Target, a flavodoxin domain-containing protein from Clostridia: MKQTVVLYKSKYGAAKKYAGWIQEALSCDAYQVGEFQWEAITKYDLVILAGGIYAGGISIVKDLKKHLTALADKELILFAAGASPFDQKMLEELKLRNTETLHREIPIFYGRGAFDEEKMTVIDRMLCRMLKKSLSKKEPKDFEPWMKELFEWDGKGCDWTDPKYLEELLAYTKAFESAGKDNR

Starting design, a 68-residue minibinder: SDDEEFEESLPALTPRQKRKLRRMYRQGKRNVEALEAGAGEEDLDWDVLFDDPDVPENQRLVAMYLFQ

Computed backbone of the complex, before any changes:
Amino acid sequence: MKQTVVLYKSKYGAAKKYAGWIQEALSCDAYQVGEFQWEAITKYDLVILAGGIYAGGISIVKDLKKHLTALADKELILFAAGASPFDQKMLEELKLRNTETLHREIPIFYGRGAFDEEKMTVIDRMLCRMLKKSLSKKEPKDFEPWMKELFEWDGKGCDWTDPKYLEELLAYTKAFESAGKDNR
Amino acid sequence: SDDEEFEESLPALTPRQKRKLRRMYRQGKRNVEALEAGAGEEDLDWDVLFDDPDVPENQRLVAMYLFQ
């Protein structure tokens, strides 16, 4: 009986939203990583780690380095929330960085993120306004998905999170559960 | 401060991309200060997103910063 937990670290709420959707889809436990009691890790077989992309990394990875020994026998999955559209080269770079930091090959999945309107500074609001004005010269048929969503969220901030970005992660977890823990 | 929060929130970017994003952040800051000092919207500086040869990249960089 494989047990799953989602640990998340979220500055703007996107990784928390994805963790909630994973929790619902897998009927698993979920905790903010800073509140997780690490003694409990022994009951889990799969640990899903959801964080935002910051300064050349995924936010939750630094918190996990303190617990590498406890995670040595666990299957790990990273989920990264960021603003850019899916970019295969970016995912490969993140995978290599985490492999070097954690000394493990860990699958990474990506979903588009958001920002919390309450956490936008006045300068962030100005940058958002400048971006919208610049994009308004483009014809709607030439919009990338993130551009279209930016205008749909006008006045509320920007939230591009979508459960569809979890489809690959969820397929992976089902394959893991099916691939045979026969020697368990 | 806002400047420290900006630096802590920078996405994974090359040094060149970070320099471009910092320039756009500073322009946004100047625009906010101008409005607070009584300037009209027509007096605001928007050139990095309208008249720069790298406008498509600049748009993407701001989006990456805002929506992480």

The site centres on a helical stretch of the target, where Ile123, Met126, Leu127, Met130 and Leu131 form a hydrophobic face bordered by Asp124, Arg129, Lys133 and Lys137. The binder covers it with its second and third helices and the loop between them, also reaching the target's Phe115, Trp146 and Leu150. All structures and binding effects here are computed, and only experiments could confirm them. Each mutant is made from, and compared with, the best design so far, called the parent.

Changing tryptophan 46 to phenylalanine and methionine 64 to glutamine leaves predicted binding about the same. The smaller ring in the binder's loop keeps the target's Met130 and Lys133 but loses Met126 and Arg129, while Gln64 in the third helix picks up target Ala55. Loss and gain may cancel, and neither replacement is kept.

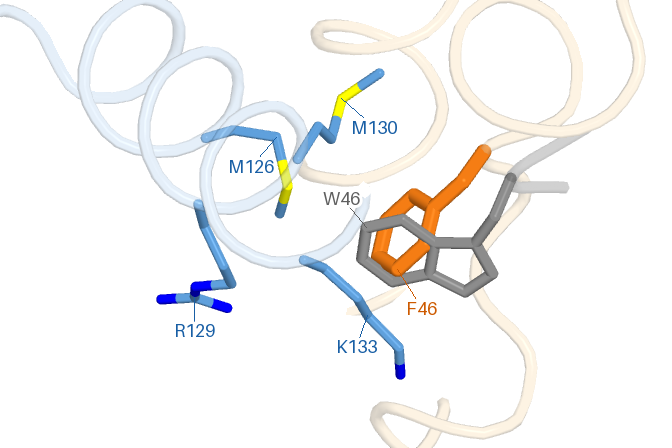
Tryptophan 46 to phenylalanine, with the old side chain gray, the new one orange, and target Met126, Arg129, Met130 and Lys133 blue. Each close-up shows one of several predicted models, with close polar atoms joined by dashes; the description keeps to bonds found in a majority of the models.

A mutant combining serine 9 to glutamate, leucine 49 to asparagine and methionine 64 to valine is predicted to bind much like the parent, which stays. Glu9, in the first helix, pairs with target Lys11 and rests against Tyr54, and Val64 meets target Ala55. In the loop, Asn49 gives up leucine's hold on target Met130 and Ser134, possibly offsetting those additions.

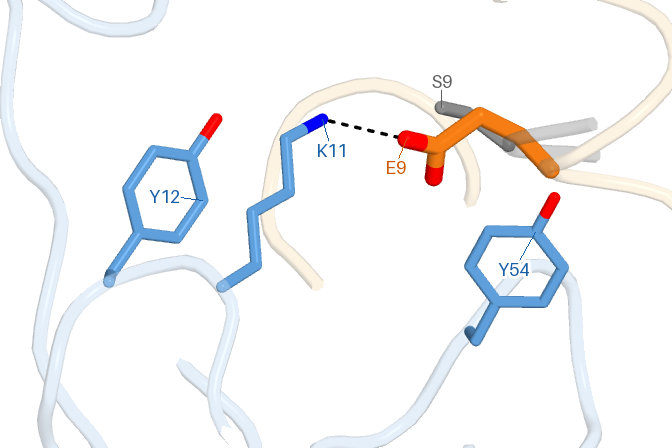
Serine 9 to glutamate, beside target Lys11, Tyr12 and Tyr54.

Phenylalanine 67 to leucine with glutamine 68 to valine makes no clear difference to predicted binding and is set aside. At the end of the third helix, leucine still reaches target Phe115 but no longer Ala83 or Leu150. The terminal valine settles against target Gly52 and Tyr54, so contact seems mostly to be redistributed.

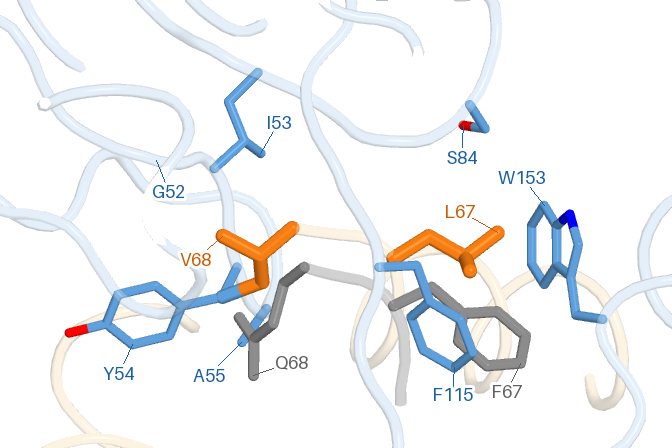
Phenylalanine 67 to leucine and glutamine 68 to valine, with target residues including Gly52, Tyr54 and Phe115.

Together, asparagine 31 to valine and alanine 63 to aspartate are predicted to boost binding, and this mutant becomes the parent. Val31, in the second helix, adds target Met130 to the existing Met126 contact, a natural setting for a nonpolar group. Asp63, in the third helix, lies against target Trp146 as alanine did. Elsewhere, binder Asp47 gains a salt bridge to target Lys137. This mutant alone cannot divide the credit.

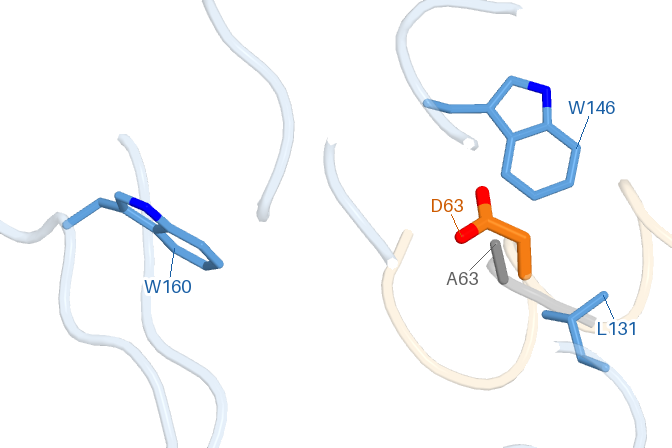
Alanine 63 to aspartate, near target Leu131, Trp146 and Trp160.

With lysine 29 to phenylalanine, valine 32 to isoleucine and phenylalanine 67 to methionine, the binder is predicted to bind far worse, and all three are dropped. In the parent, Lys29 and Val32 cover target Val122, Ile123 and Met126, while Phe67 sits among target Phe115, Cys128, Leu150 and Trp153. The mutant cannot be placed reliably, so crowding along the second helix and loss of the buried ring are only possible causes.

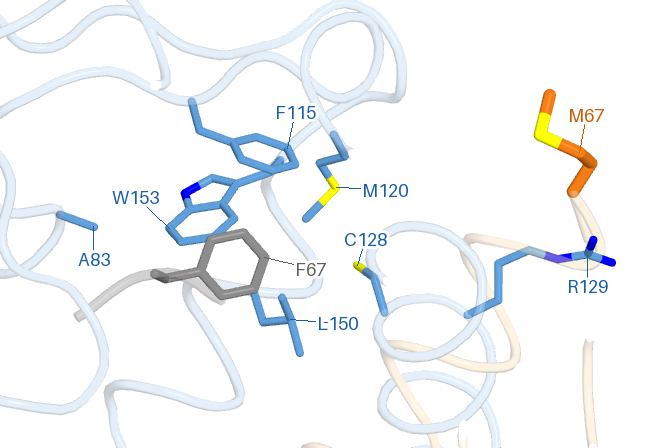
Phenylalanine 67 to methionine, overlaid on the parent's pose among target Phe115, Cys128, Leu150 and Trp153.

Arginine 60 to glycine is predicted to diminish binding sharply and is not kept. Arginine leans on target Trp146 from the third helix, whereas glycine only grazes target Ala55. The binder shifts, and despite some new contacts its Gln59 leaves target Leu131, Ser134 and Leu135. Glycine removes a packing surface and may also loosen the helix.

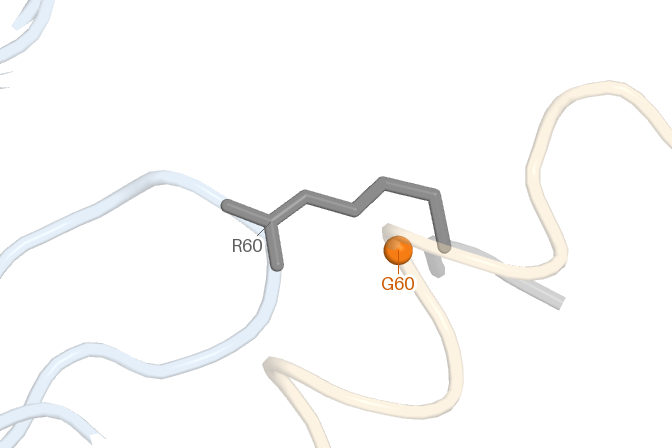
Arginine 60 to glycine, with the old binder overlaid on the new pose and no target residue near enough to draw.

Changing glutamate 41 to tryptophan gives a mutant predicted to bind much worse, so the parent stands. This loop glutamate forms a salt bridge with target Arg129, which a bulky neutral ring cannot reproduce. Losing that pair is a plausible cause, though there is no trustworthy model of the mutant complex.

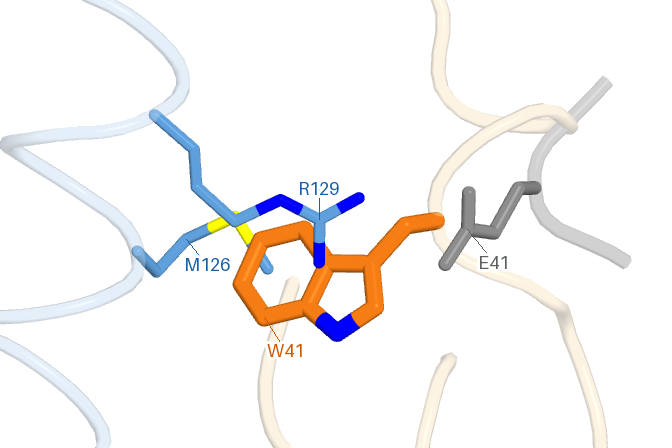
Glutamate 41 to tryptophan, overlaid on the parent's pose by target Met126 and Arg129.

Lysine 29 to tyrosine plus leucine 66 to tyrosine is predicted to diminish binding greatly, and both are discarded. The parent's Lys29 lies on target Ile123, and its Leu66 fits against target Asp124, Leu127 and Cys128. Tyrosine could be too large at either position, but the mutant's placement is too uncertain to say which.

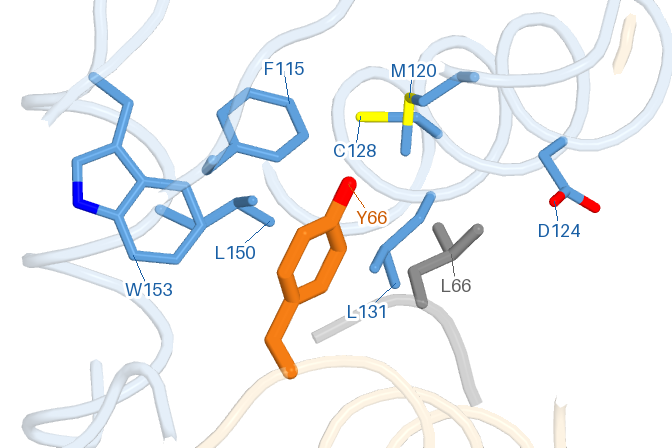
Leucine 66 to tyrosine, overlaid on the parent's pose near target Phe115, Met120, Asp124 and Cys128.

The mutant with leucine 66 to methionine and glutamine 68 to threonine is predicted to bind far worse and is dropped. It finds no dependable position on the target. In the parent, Gln68 hydrogen bonds to target Ser84 and, backbone to backbone, to Tyr54. Threonine may be too short to reach the serine, and flexible methionine may fill leucine's space less snugly.

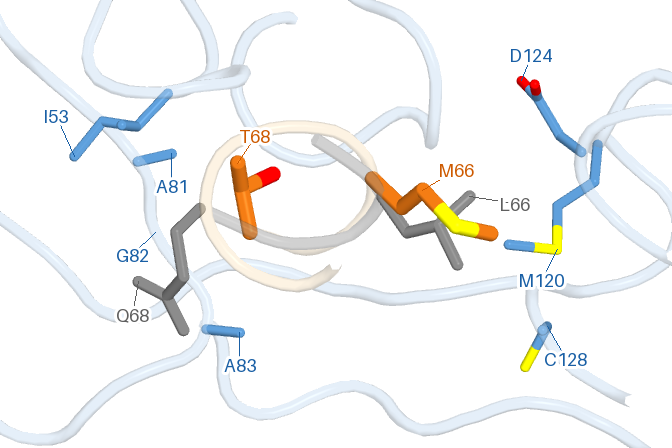
Glutamine 68 to threonine and leucine 66 to methionine, overlaid on the parent's pose near target Ile53, Ala83, Asp124 and Cys128.

Proline 11 to tryptophan, methionine 24 to phenylalanine and valine 32 to alanine are jointly predicted to boost binding, and all pass into the new parent. Where the loop proline made no lasting contact, Trp11 reaches target Gly57, Val61 and Asn98. In the second helix, Phe24 only brushes target Leu127 and Met130, and Ala32 draws back from target Val122 and Met126. The new aromatic patch is the likeliest contributor, though it is not tested alone.

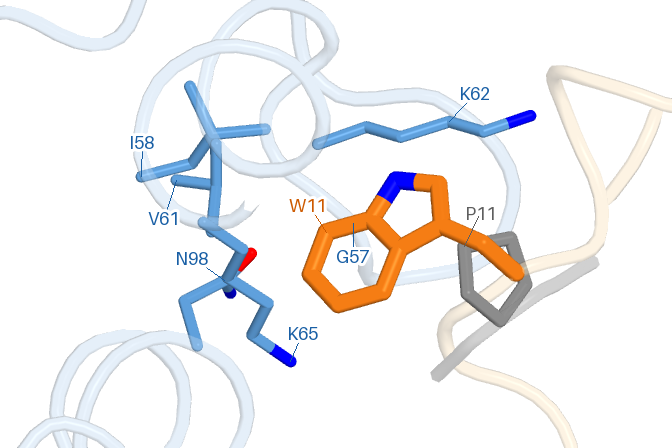
Proline 11 to tryptophan, with target residues including Gly57, Val61, Lys62 and Asn98.

Tryptophan 11 to phenylalanine leaves predicted binding essentially unchanged, and tryptophan stays. Phenylalanine retains target Gly57 and Val61 and trades Asn98 for Lys62, suggesting that this patch accepts either aromatic ring.

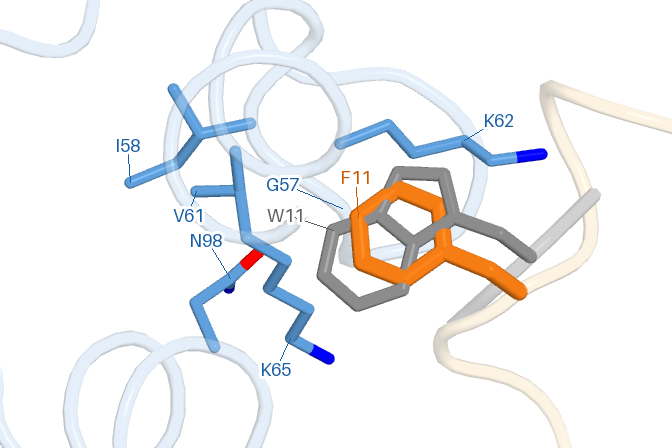
Tryptophan 11 to phenylalanine, beside target Gly57, Val61, Lys62 and Asn98.

Combining glutamate 8 to lysine with tyrosine 65 to methionine is predicted to diminish binding severely, so neither is retained. The parent's Tyr65, in the third helix, hydrogen bonds to target Asp124 and lies against Leu127, and methionine has no hydroxyl for that bond. Lys8 would also bring a positive charge near target Lys62. Either could matter, but the mutant's binding geometry is unresolved.

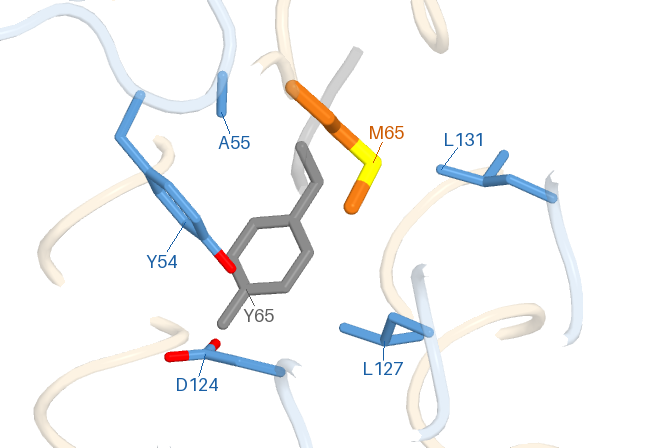
Tyrosine 65 to methionine, with target residues including Tyr54, Asp124 and Leu127.

After methionine 64 to isoleucine and leucine 66 to isoleucine, the binder is predicted to bind much worse, and the parent remains. Ile64 spreads across target Ile53 to Gly56 but loses methionine's backbone hydrogen bond to Ala55. Ile66 keeps target Cys128 while losing Asp124 and Leu127. The binder moves, pulling its Gln59 off target Leu131 and Ser134. Side chains branched next to the backbone may fit this part of the helix poorly.

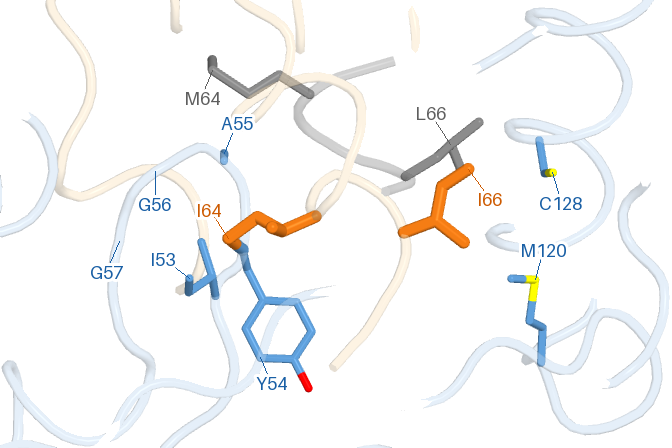
Leucine 66 to isoleucine and methionine 64 to isoleucine, near target Ile53, Tyr54, Ala55, Gly56 and Cys128.

Serine 9 to histidine is predicted to boost binding and is carried forward. Serine only skims target Tyr54 and Ala55, whereas the histidine ring rests on Tyr54. Binder Glu5 also gains a salt bridge to target Lys11, although it nears the like-charged Asp124. Glutamate at position 9 reached the same tyrosine with no net gain in a mixed mutant, so ring-against-ring packing may be what helps.

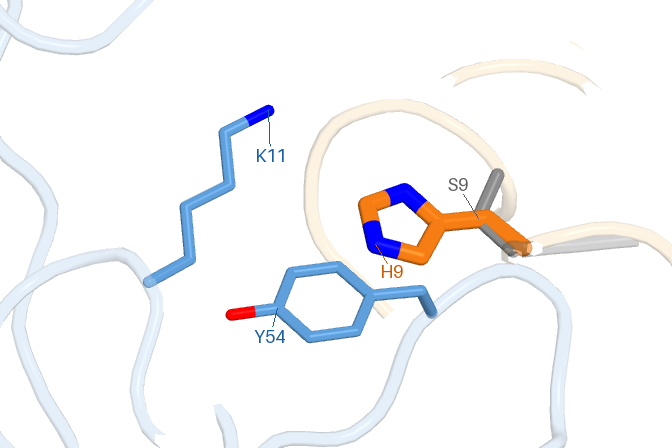
Serine 9 to histidine, beside target Lys11 and Tyr54.

With alanine 12 to tyrosine, the mutant is predicted to bind worse, so alanine stays. The loop tyrosine keeps target Arg97, adds Gly56 and Gly57, and hydrogen bonds to Asn98. These added contacts do not explain the decline. Neighbouring Trp11 on the binder trades target Gly57 for Lys65, hinting that the two rings compete for one patch.

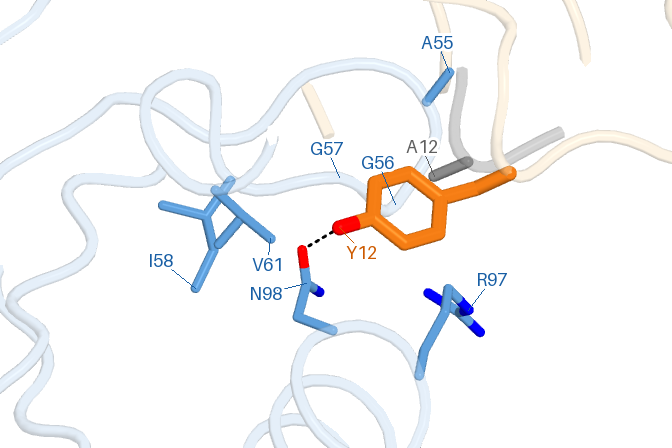
Alanine 12 to tyrosine, with target residues including Gly56, Gly57, Arg97 and Asn98.

Tyrosine 65 to arginine is predicted to diminish binding steeply and is discarded. Arginine could in principle pair with target Asp124, yet no reliable complex emerges. Along with the earlier methionine mutant, this suggests that the position needs tyrosine's combination of a ring against target Leu127 and a hydroxyl for Asp124.

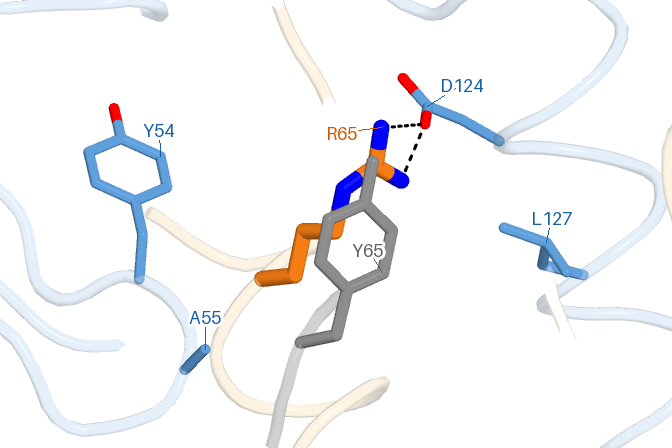
Tyrosine 65 to arginine, overlaid with target Tyr54, Ala55, Asp124 and Leu127 in view.

Returning valine 31 to asparagine has little effect on predicted binding, and valine is kept. Asparagine holds target Met126 but loses Met130, a contact that therefore seems dispensable. This points to binder Asp63 as the source of the earlier paired gain, although the parent has changed since then.

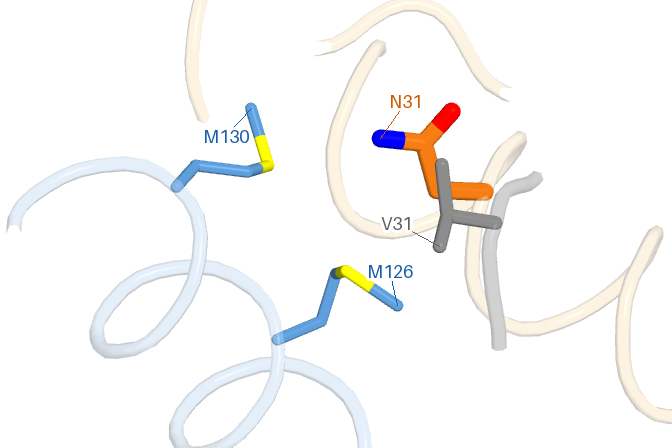
Valine 31 to asparagine, beside target Met126 and Met130.

The best design overall carries His9, Trp11, Phe24, Val31, Ala32 and Asp63. It is predicted to bind far better than the starting design, with a confidently modelled interface.

Its sequence: SDDEEFEEHLWALTPRQKRKLRRFYRQGKRVAEALEAGAGEEDLDWDVLFDDPDVPENQRLVDMYLFQ

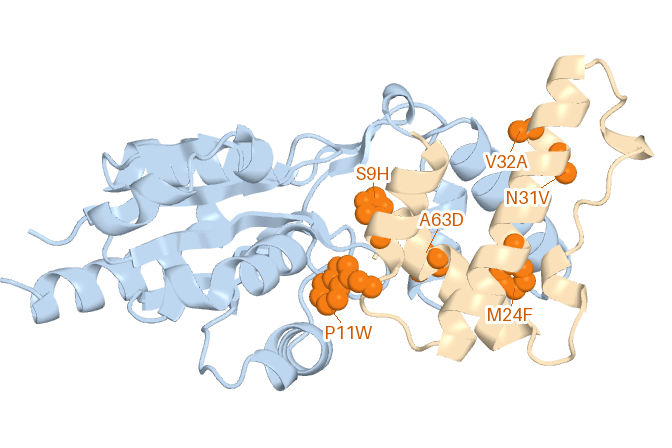
The whole final complex, with the target pale blue, the binder pale orange and side chains that differ from the start as orange spheres.

Against this target, the predictions favor a closely fitted third helix on the binder. That means a tyrosine at 65 for target Asp124 and Leu127, a leucine at 66 beside target Cys128, and a large hydrophobic group at 67 against target Phe115. They also favor keeping Gln59 bonded to target Ser134, Arg60 in place and probably Asp63 against target Trp146. Around this core, they favor an acidic residue at 41 for target Arg129, a histidine at 9 on target Tyr54, and probably an aromatic ring at 11 on target Gly57 and Val61, with a small neighbour at 12.

Binder position 31 appears tolerant, as do 46 and 49 on the weaker evidence of mixed mutants. The predictions argue against glycine at 60, tryptophan at 41, arginine at 65 and tyrosine at 12. They also suggest caution at 29 and 66, where every replacement, always made alongside others, comes with a large predicted loss of binding.